Scientist: The target is a YciI family protein from Microbacterium: MRVALQYKPGTVPAERAAENVERLWAWLDQLRDRPEHVMTIALGDHRRIGRATVDSTPPGDFGFTVVDVDDIEGAVALTQGWPEFEWGGAVDVRPEVTP

The starting binder is a nanobody, numbered sequentially rather than by an antibody scheme: QVQLQESGGGLVQAGGSLRLSCKASGITGYFWITTWYRQAPGKERELVALIFFYGQTNTVDSVKGRFTISRDNVQNTVYLEMNNLKPEDTAVYYCNAQRRPDSGSYWGQGTQVTVSS

This is the structural model for those sequences.
Amino acid sequence: MRVALQYKPGTVPAERAAENVERLWAWLDQLRDRPEHVMTIALGDHRRIGRATVDSTPPGDFGFTVVDVDDIEGAVALTQGWPEFEWGGAVDVRPEVTP
Amino acid sequence: QVQLQESGGGLVQAGGSLRLSCKASGITGYFWITTWYRQAPGKERELVALIFFYGQTNTVDSVKGRFTISRDNVQNTVYLEMNNLKPEDTAVYYCNAQRRPDSGSYWGQGTQVTVSS
């Protein structure tokens, strides 16, 4: 089953910013080497297309990884050691809805 | 080739405002971190503010509430809005941009900010 790991940033102190990026990159590289890995995309700032009063997705998703796993708990296990947990970040684990 | 150019420095009276710009050329993506530093004569270079590729910012306590970092992705420019300037803000201001930790970083040439009393 395909599952999305959606990355929500924490609040990183300025003096830890370079170290945090290094740790995040290393963690992503290790995940990319796993057999479950399908794709990883780092995301920049969004442009919203729609009516001006629409307040939808929270700002600050900075990327996602799609993995192919046997069950949702397999995807949750792959989030272990994600560096932004230390800074109050999160990973949303969301299964694909198949047609 | 990636190049950074700072602008917007000058002479200003205490209590005044300036906006510094750091324009990047030779790139079509995001830097992971863009940072403003400053260096006063005879002092070590110090971090002032930074912005991550996903838009989160951090500003050091000494300028918090007075300085704001922001980004315009259409113009590939990072700004430092400086308000309520004080003589102790006098320095050469540098921008630094980093794509990955192991691929090095890029520095601008700096822009002088002088705040008179």

Where does it sit?

Colleague: All structures and outcomes here are predicted from modelled complexes, not measured. The target site spans a helical stretch from Ala14 to Arg32, strand residues Ala42 and Phe62, and loops carrying Pro9, Val12 and Leu43 to Asp45. The binder's Trp32 in CDR1 rests on target Val21 and Trp25, CDR2 reaches the loops, and framework Arg71 forms a salt bridge with target Asp45.

Scientist: What does the first round give, with tyrosine in place of both Leu50 in CDR2 and Arg100 in CDR3?

Colleague: It ranks far lower, and no reliable complex emerges. Leu50 lies against target Ala14 and Ala17, where a ring may not fit, while Arg100 only grazes target Asp29. Neither edit is tested alone.

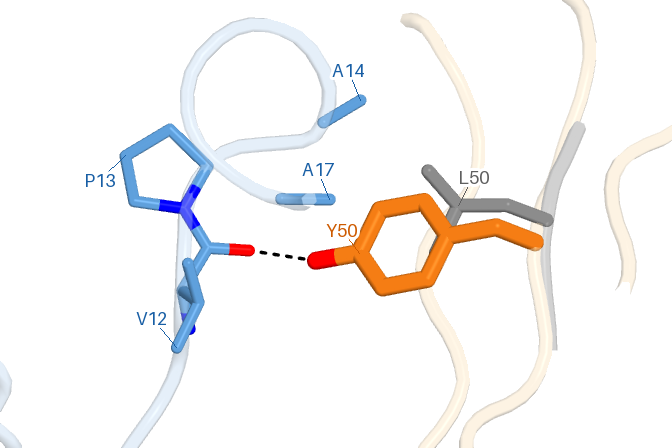
Tyrosine in place of Leu50 near target Ala14 and Ala17, with the old side chain gray, the new one orange and target residues blue. Dashes in these pictures mark polar contacts in a single prediction; the discussion ignores those that don't recur across predictions.

Scientist: What about leucine in place of Phe53, methionine in place of Tyr54 and aspartate in place of Gly55, all in CDR2?

Colleague: Predicted affinity falls sharply, with no trustworthy pose. The two original rings cover target Pro9, Leu43 and Phe62. Losing both while putting an acid near target Asp45 could undo that patch.

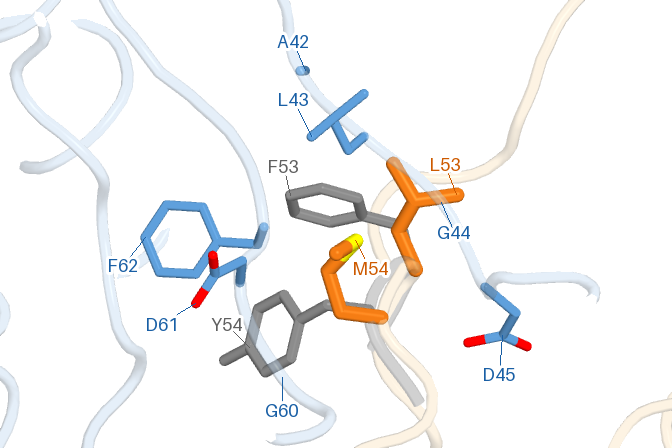
Leucine in place of Phe53 and methionine in place of Tyr54, with target Leu43, Asp45 and Phe62.

Scientist: And tyrosine in place of Phe52 in CDR2, with leucine in place of Gln98 in CDR3?

Colleague: The design ranks higher and becomes the running best. Tyr52 keeps phenylalanine's contacts with target Ala17 and Val21. Gln98 has no stable partner, but Leu98 reaches target Ala18, as binder Ile33 now does too. Covering more of this nonpolar helix face plausibly helps.

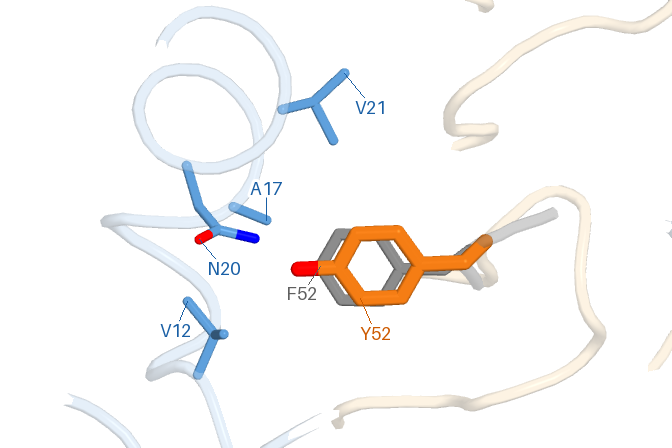
Tyrosine in place of Phe52, with target Ala17 and Val21.

Scientist: How about serine in place of Phe53 and arginine in place of Tyr54?

Colleague: Those edits are expected to hurt. Arg54 still lies against target Pro9 and Phe62, but Ser53 trades packing on target Ala42 and Leu43 for a backbone hydrogen bond to Asp45. The binder also loses its Ala18 contacts and Gly55's bond to Asp45. The new bond apparently cannot repay these losses.

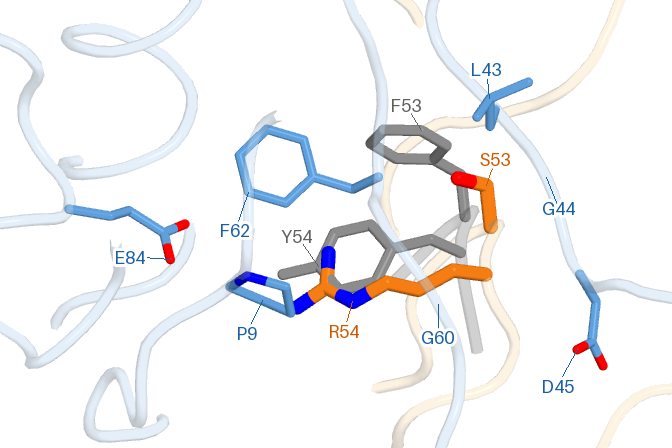
Serine in place of Phe53 and arginine in place of Tyr54, with target Pro9, Leu43, Asp45 and Phe62.

Scientist: Suppose leucine goes in place of Phe31 and Ile33 in CDR1, and of Gln56 in CDR2?

Colleague: Predicted affinity rises, making this the running best. Leu33 meets the same target residues as isoleucine: Ala17, Ala18 and Val21. Position 31 has no lasting contact either way, and Leu56 gives up a hydrogen bond to the target's Gly10 backbone. These contacts don't explain the gain.

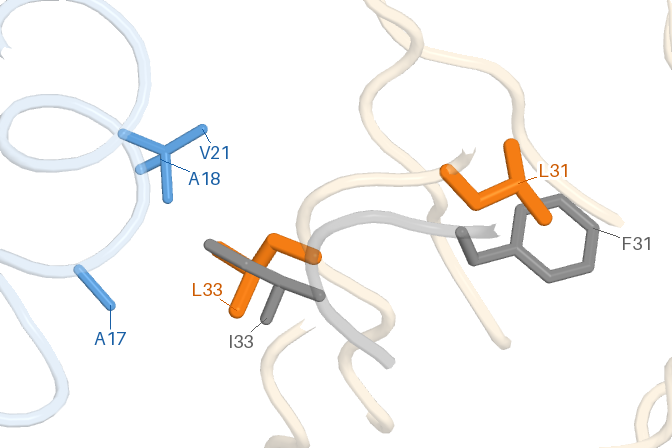
Leucine in place of Ile33 and Phe31, with target Ala17, Ala18 and Val21.

Scientist: What follows from phenylalanine in place of Tyr52, leucine in place of Phe53 and serine in place of Leu56?

Colleague: The modelled interface deteriorates. Phe52 still touches target Val21 and position 56 stays free, but Leu53 swaps packing on target Ala42 and Leu43 for a backbone bond to Asp45. Binder Gly55 and Arg71 both lose hold of that aspartate. The ring at 53 may help seat the whole loop.

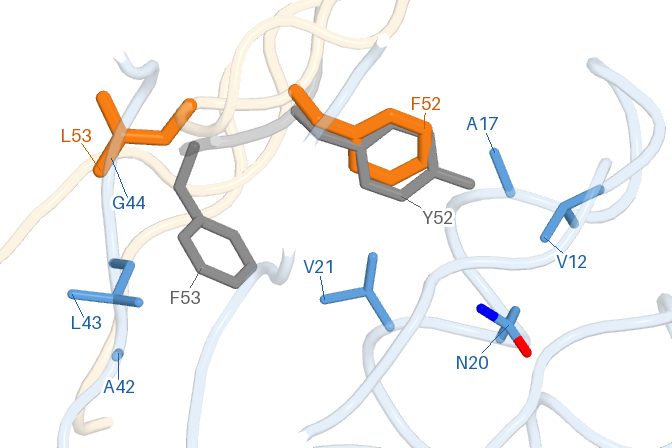
Leucine in place of Phe53 and phenylalanine in place of Tyr52, with target Val21, Ala42 and Leu43.

Scientist: Take isoleucine in place of Leu33, proline in place of Tyr54 and methionine in place of Asn58 in CDR2.

Colleague: That ranks much worse, with no dependable placement. Isoleucine has already fitted at 33, so suspicion falls on the others. Proline constrains the backbone and removes the ring against target Pro9 and Phe62, and methionine lacks the amide that bonds to the target's Val12 backbone.

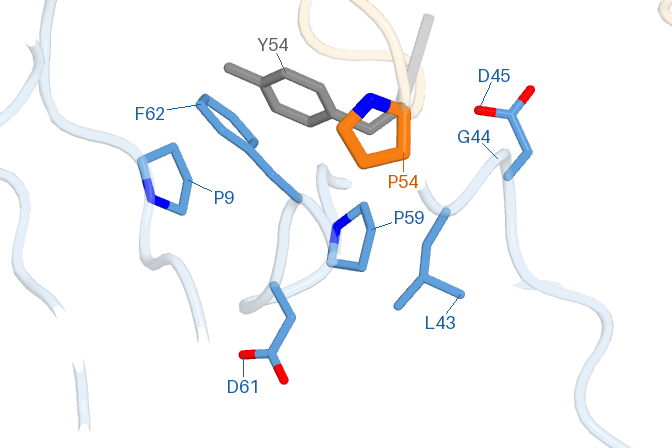
Proline in place of Tyr54, with target Pro9 and Phe62.

Scientist: And aspartate in place of Asn58, with glycine in place of Ser103 in CDR3?

Colleague: This pair is expected to help and joins the running best. Asp58 stays against target Ala14 but loses the Val12 bond. Position 103 goes from brushing target Glu22 to brushing Trp25. Binder Leu98 gains contact with Trp25, while Leu50 leaves target Ala17. Glycine's flexibility might let CDR3 settle, though the credit can't be divided.

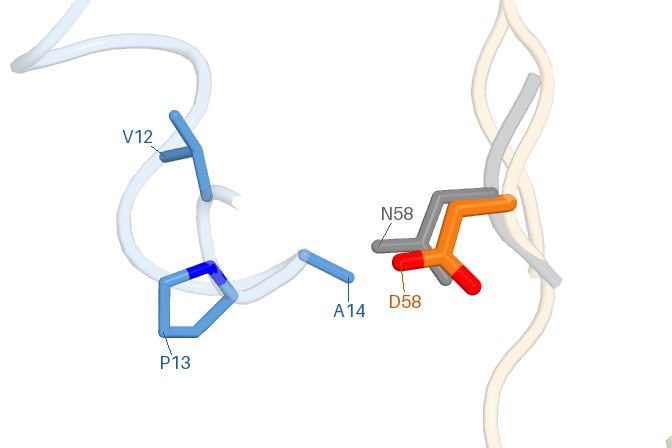
Aspartate in place of Asn58, with target Val12, Pro13 and Ala14.

Scientist: What happens with arginine in place of Leu33 and phenylalanine in place of Leu98?

Colleague: Predicted affinity falls steeply, and the pose becomes uncertain. Together the leucines cover target Ala17, Ala18, Val21 and Trp25. A buried charge and a bulkier ring could each disrupt this greasy surface.

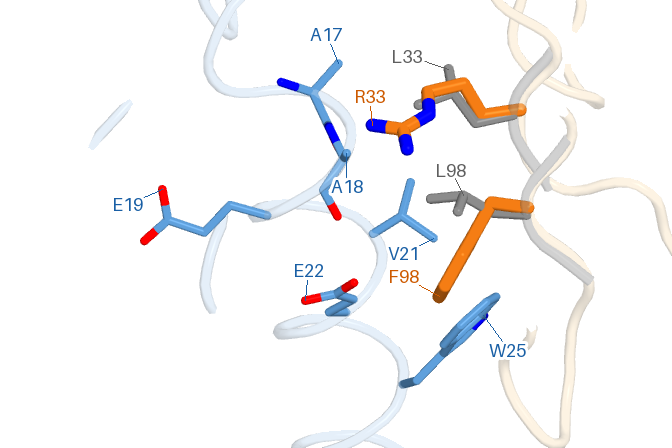
Arginine in place of Leu33 and phenylalanine in place of Leu98, with target Ala18, Val21 and Trp25.

Scientist: How does it fare with glycine in place of Tyr30 and methionine in place of Thr34, both in CDR1, plus tyrosine in place of Arg100?

Colleague: It ranks lower. In the running best, Arg100 lies on target Trp25 and forms a salt bridge with Asp29, though close to the like-charged Arg32. Tyr100 keeps Trp25 and hydrogen-bonds to both charged residues. Positions 30 and 34 make no persistent contact before or after, but binder Leu98 slips off target Val21, which may contribute.

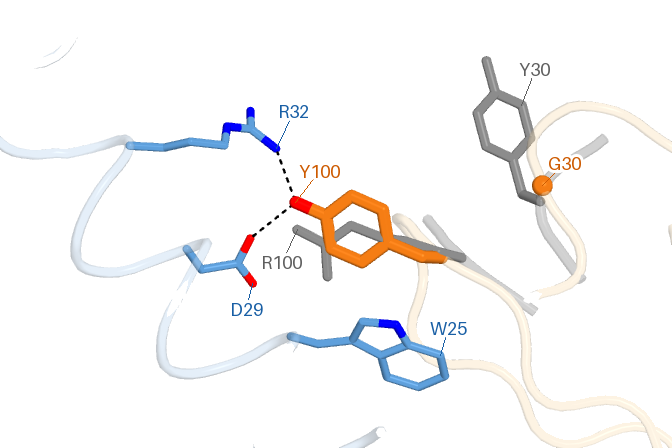
Tyrosine in place of Arg100 and glycine in place of Tyr30, with target Trp25, Asp29 and Arg32.

Scientist: What if tyrosine in place of Arg100 comes with glycine in place of Asp102 and asparagine in place of Ser105, all in CDR3?

Colleague: The ranking is about level, so the running best stands. Tyr100 lies on target Trp25 and hydrogen-bonds to Asp29, positions 102 and 105 stay unengaged, and contacts elsewhere reshuffle. The salt bridge seems replaceable, suggesting the previous round's loss involves its CDR1 edits.

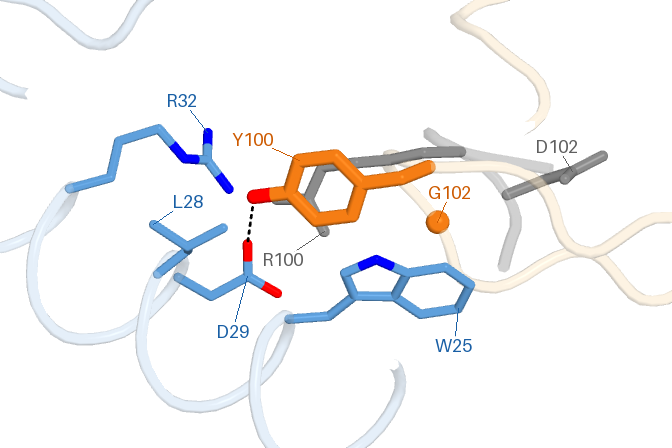
Tyrosine in place of Arg100 and glycine in place of Asp102, with target Trp25 and Asp29.

Scientist: And arginine in place of Tyr54, with methionine in place of Asp58?

Colleague: The design ranks far worse and has no convincing pose. Tyr54's ring against target Pro9 and Phe62 goes, as does the short side chain beside Ala14. Arg54 keeps a pose in an earlier round, so methionine or the combination may be responsible.

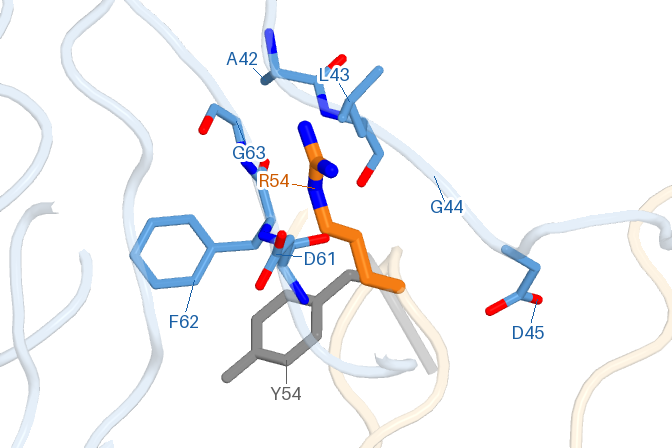
Arginine in place of Tyr54, with target Leu43, Asp45 and Phe62.

Scientist: What about tyrosine in place of Leu33, phenylalanine in place of Tyr52 and glutamine in place of Arg100?

Colleague: They are expected to hurt badly, leaving the placement unresolved. Phe52 has fitted before, and glutamine forfeits a salt bridge that seems replaceable. My suspect is Tyr33, perhaps too large for leucine's place against target Ala17, Ala18 and Val21.

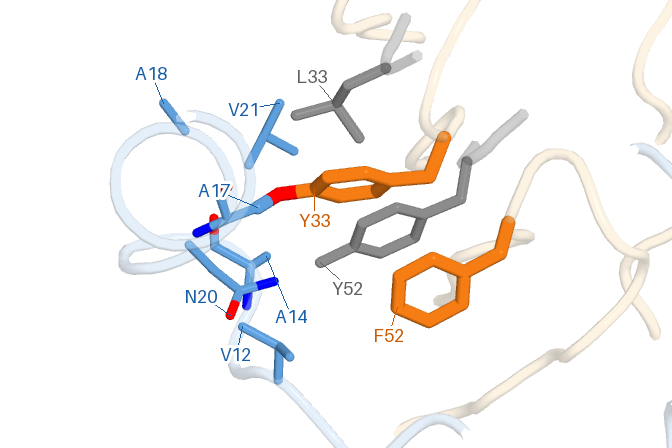
Tyrosine in place of Leu33 and phenylalanine in place of Tyr52, with target Ala17, Ala18 and Val21.

Scientist: Consider phenylalanine in place of Tyr52, arginine in place of Tyr54 and leucine in place of Gly103.

Colleague: The modelled interface deteriorates severely, with no credible arrangement. Again the ring against target Pro9 and Phe62 is gone, and leucine adds bulk where glycine skims target Trp25. Either could matter more than the hydroxyl lost at 52.

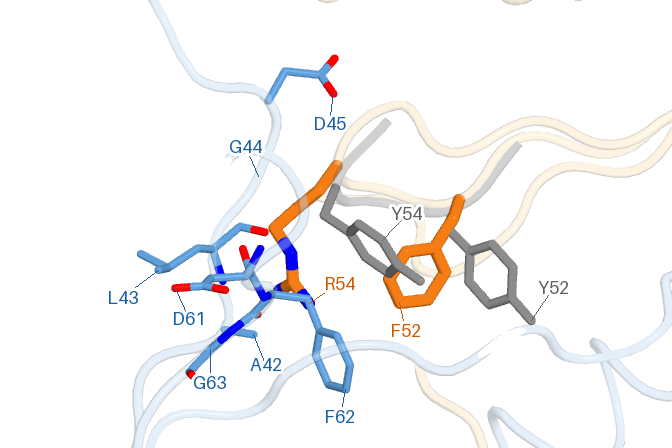
Arginine in place of Tyr54 and phenylalanine in place of Tyr52, with target Leu43 and Phe62.

Scientist: What comes of serine in place of Tyr52 and asparagine in place of Arg100?

Colleague: It ranks much lower, and the model can't place the binder reliably. Both side chains shrink, probably uncovering target Ala17 and Val21 at one spot and falling short of Trp25 and Asp29 at the other.

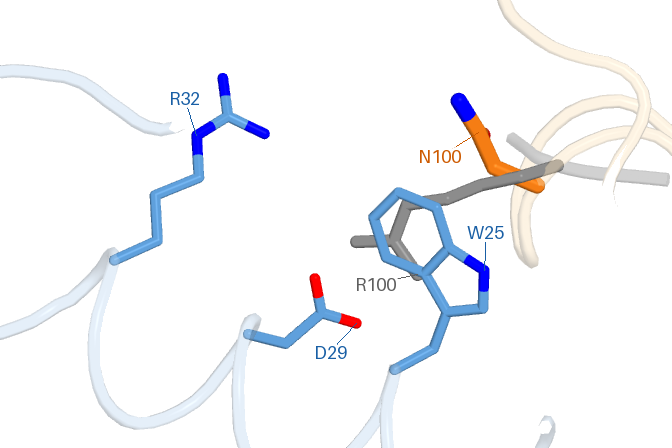
Asparagine in place of Arg100, with target Trp25, Asp29 and Arg32.

Scientist: And arginine in place of Tyr52, with isoleucine in place of Arg99 in CDR3?

Colleague: Predicted affinity hardly moves, and neither edit is kept. Arg52 exchanges packing on target Ala17 and Val21 for a hydrogen bond to the Val12 backbone. Position 99 only skims target Trp25 either way. A long side chain with another partner can apparently stand in for the ring at 52.

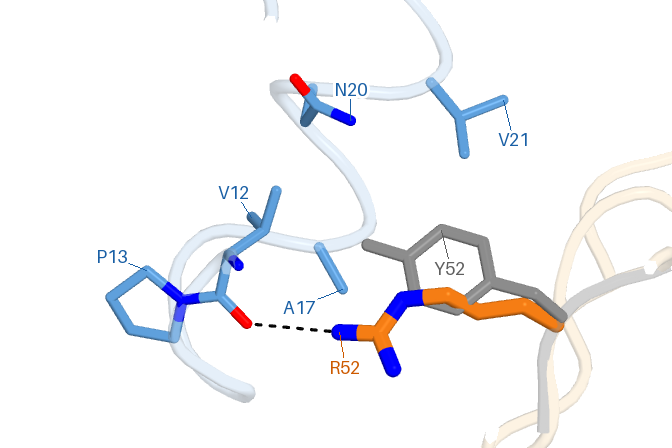
Arginine in place of Tyr52, with target Val12, Ala17 and Val21.

Scientist: How about aspartate in place of Gly55 and serine in place of Gly103?

Colleague: That ranks worse. Gly55's backbone bond to target Asp45 gives way to two acids pressed together, which probably repel. Ser103 drifts from target Trp25. Binder Pro101 picks up that tryptophan, but Leu98 loses it, and Asp58 leaves target Ala14.

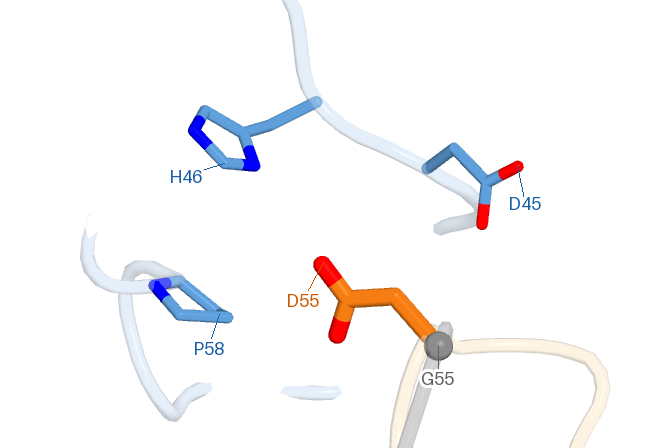
Aspartate in place of Gly55, with target Asp45 and His46.

Scientist: And tyrosine in place of Leu33, arginine in place of Gly55 and methionine in place of Arg99?

Colleague: Predicted affinity falls a long way, with no secure pose. Tyr33 may again crowd target Ala17, Ala18 and Val21. Arginine complements target Asp45 in charge but might not fit in glycine's space. Position 99, at the fringe of target Trp25, seems a less likely cause.

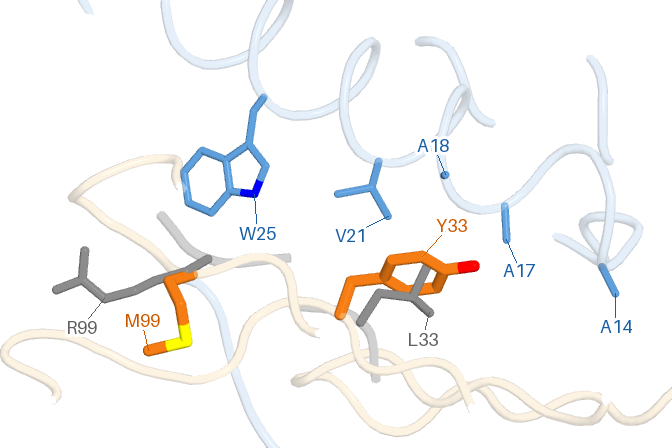
Tyrosine in place of Leu33 and methionine in place of Arg99, with target Ala17, Val21 and Trp25.

Scientist: Which design comes out best overall?

Colleague: The one from round eight, carrying Leu31, Leu33, Tyr52, Leu56, Asp58, Leu98 and Gly103. It ranks far higher than the start, with a confidently predicted interface: QVQLQESGGGLVQAGGSLRLSCKASGITGYLWLTTWYRQAPGKERELVALIYFYGLTDTVDSVKGRFTISRDNVQNTVYLEMNNLKPEDTAVYYCNALRRPDGGSYWGQGTQVTVSS

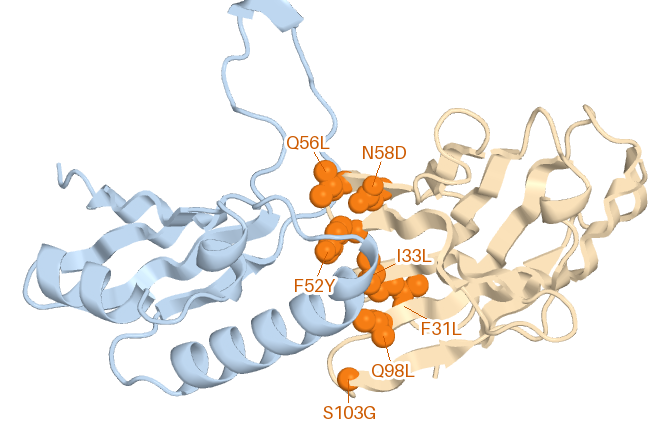
The final complex, target pale blue and binder pale orange, with side chains that differ from the start as orange spheres.

Scientist: So what does this target want from a binder?

Colleague: The predictions favor nonpolar cover for its helical face from Ala14 to Leu28, supplied by binder Trp32, medium aliphatic side chains at 33 and 98, and Leu47 and Leu50 beside target Ala14. They favor aromatic rings at binder 53 and 54 against target Pro9, Ala42, Leu43 and Phe62, with Gly55 and Arg71 holding target Asp45.

Binder positions 52 and 100 appear to accept tyrosine or arginine, while the best design keeps a short polar residue at 58 and glycine at 103. The predictions argue against bulk or charge at 33, an acid at 55, losing the rings at 53 and 54, and shortening 52 and 100 together. Since every round combines edits, each single-position preference remains an inference.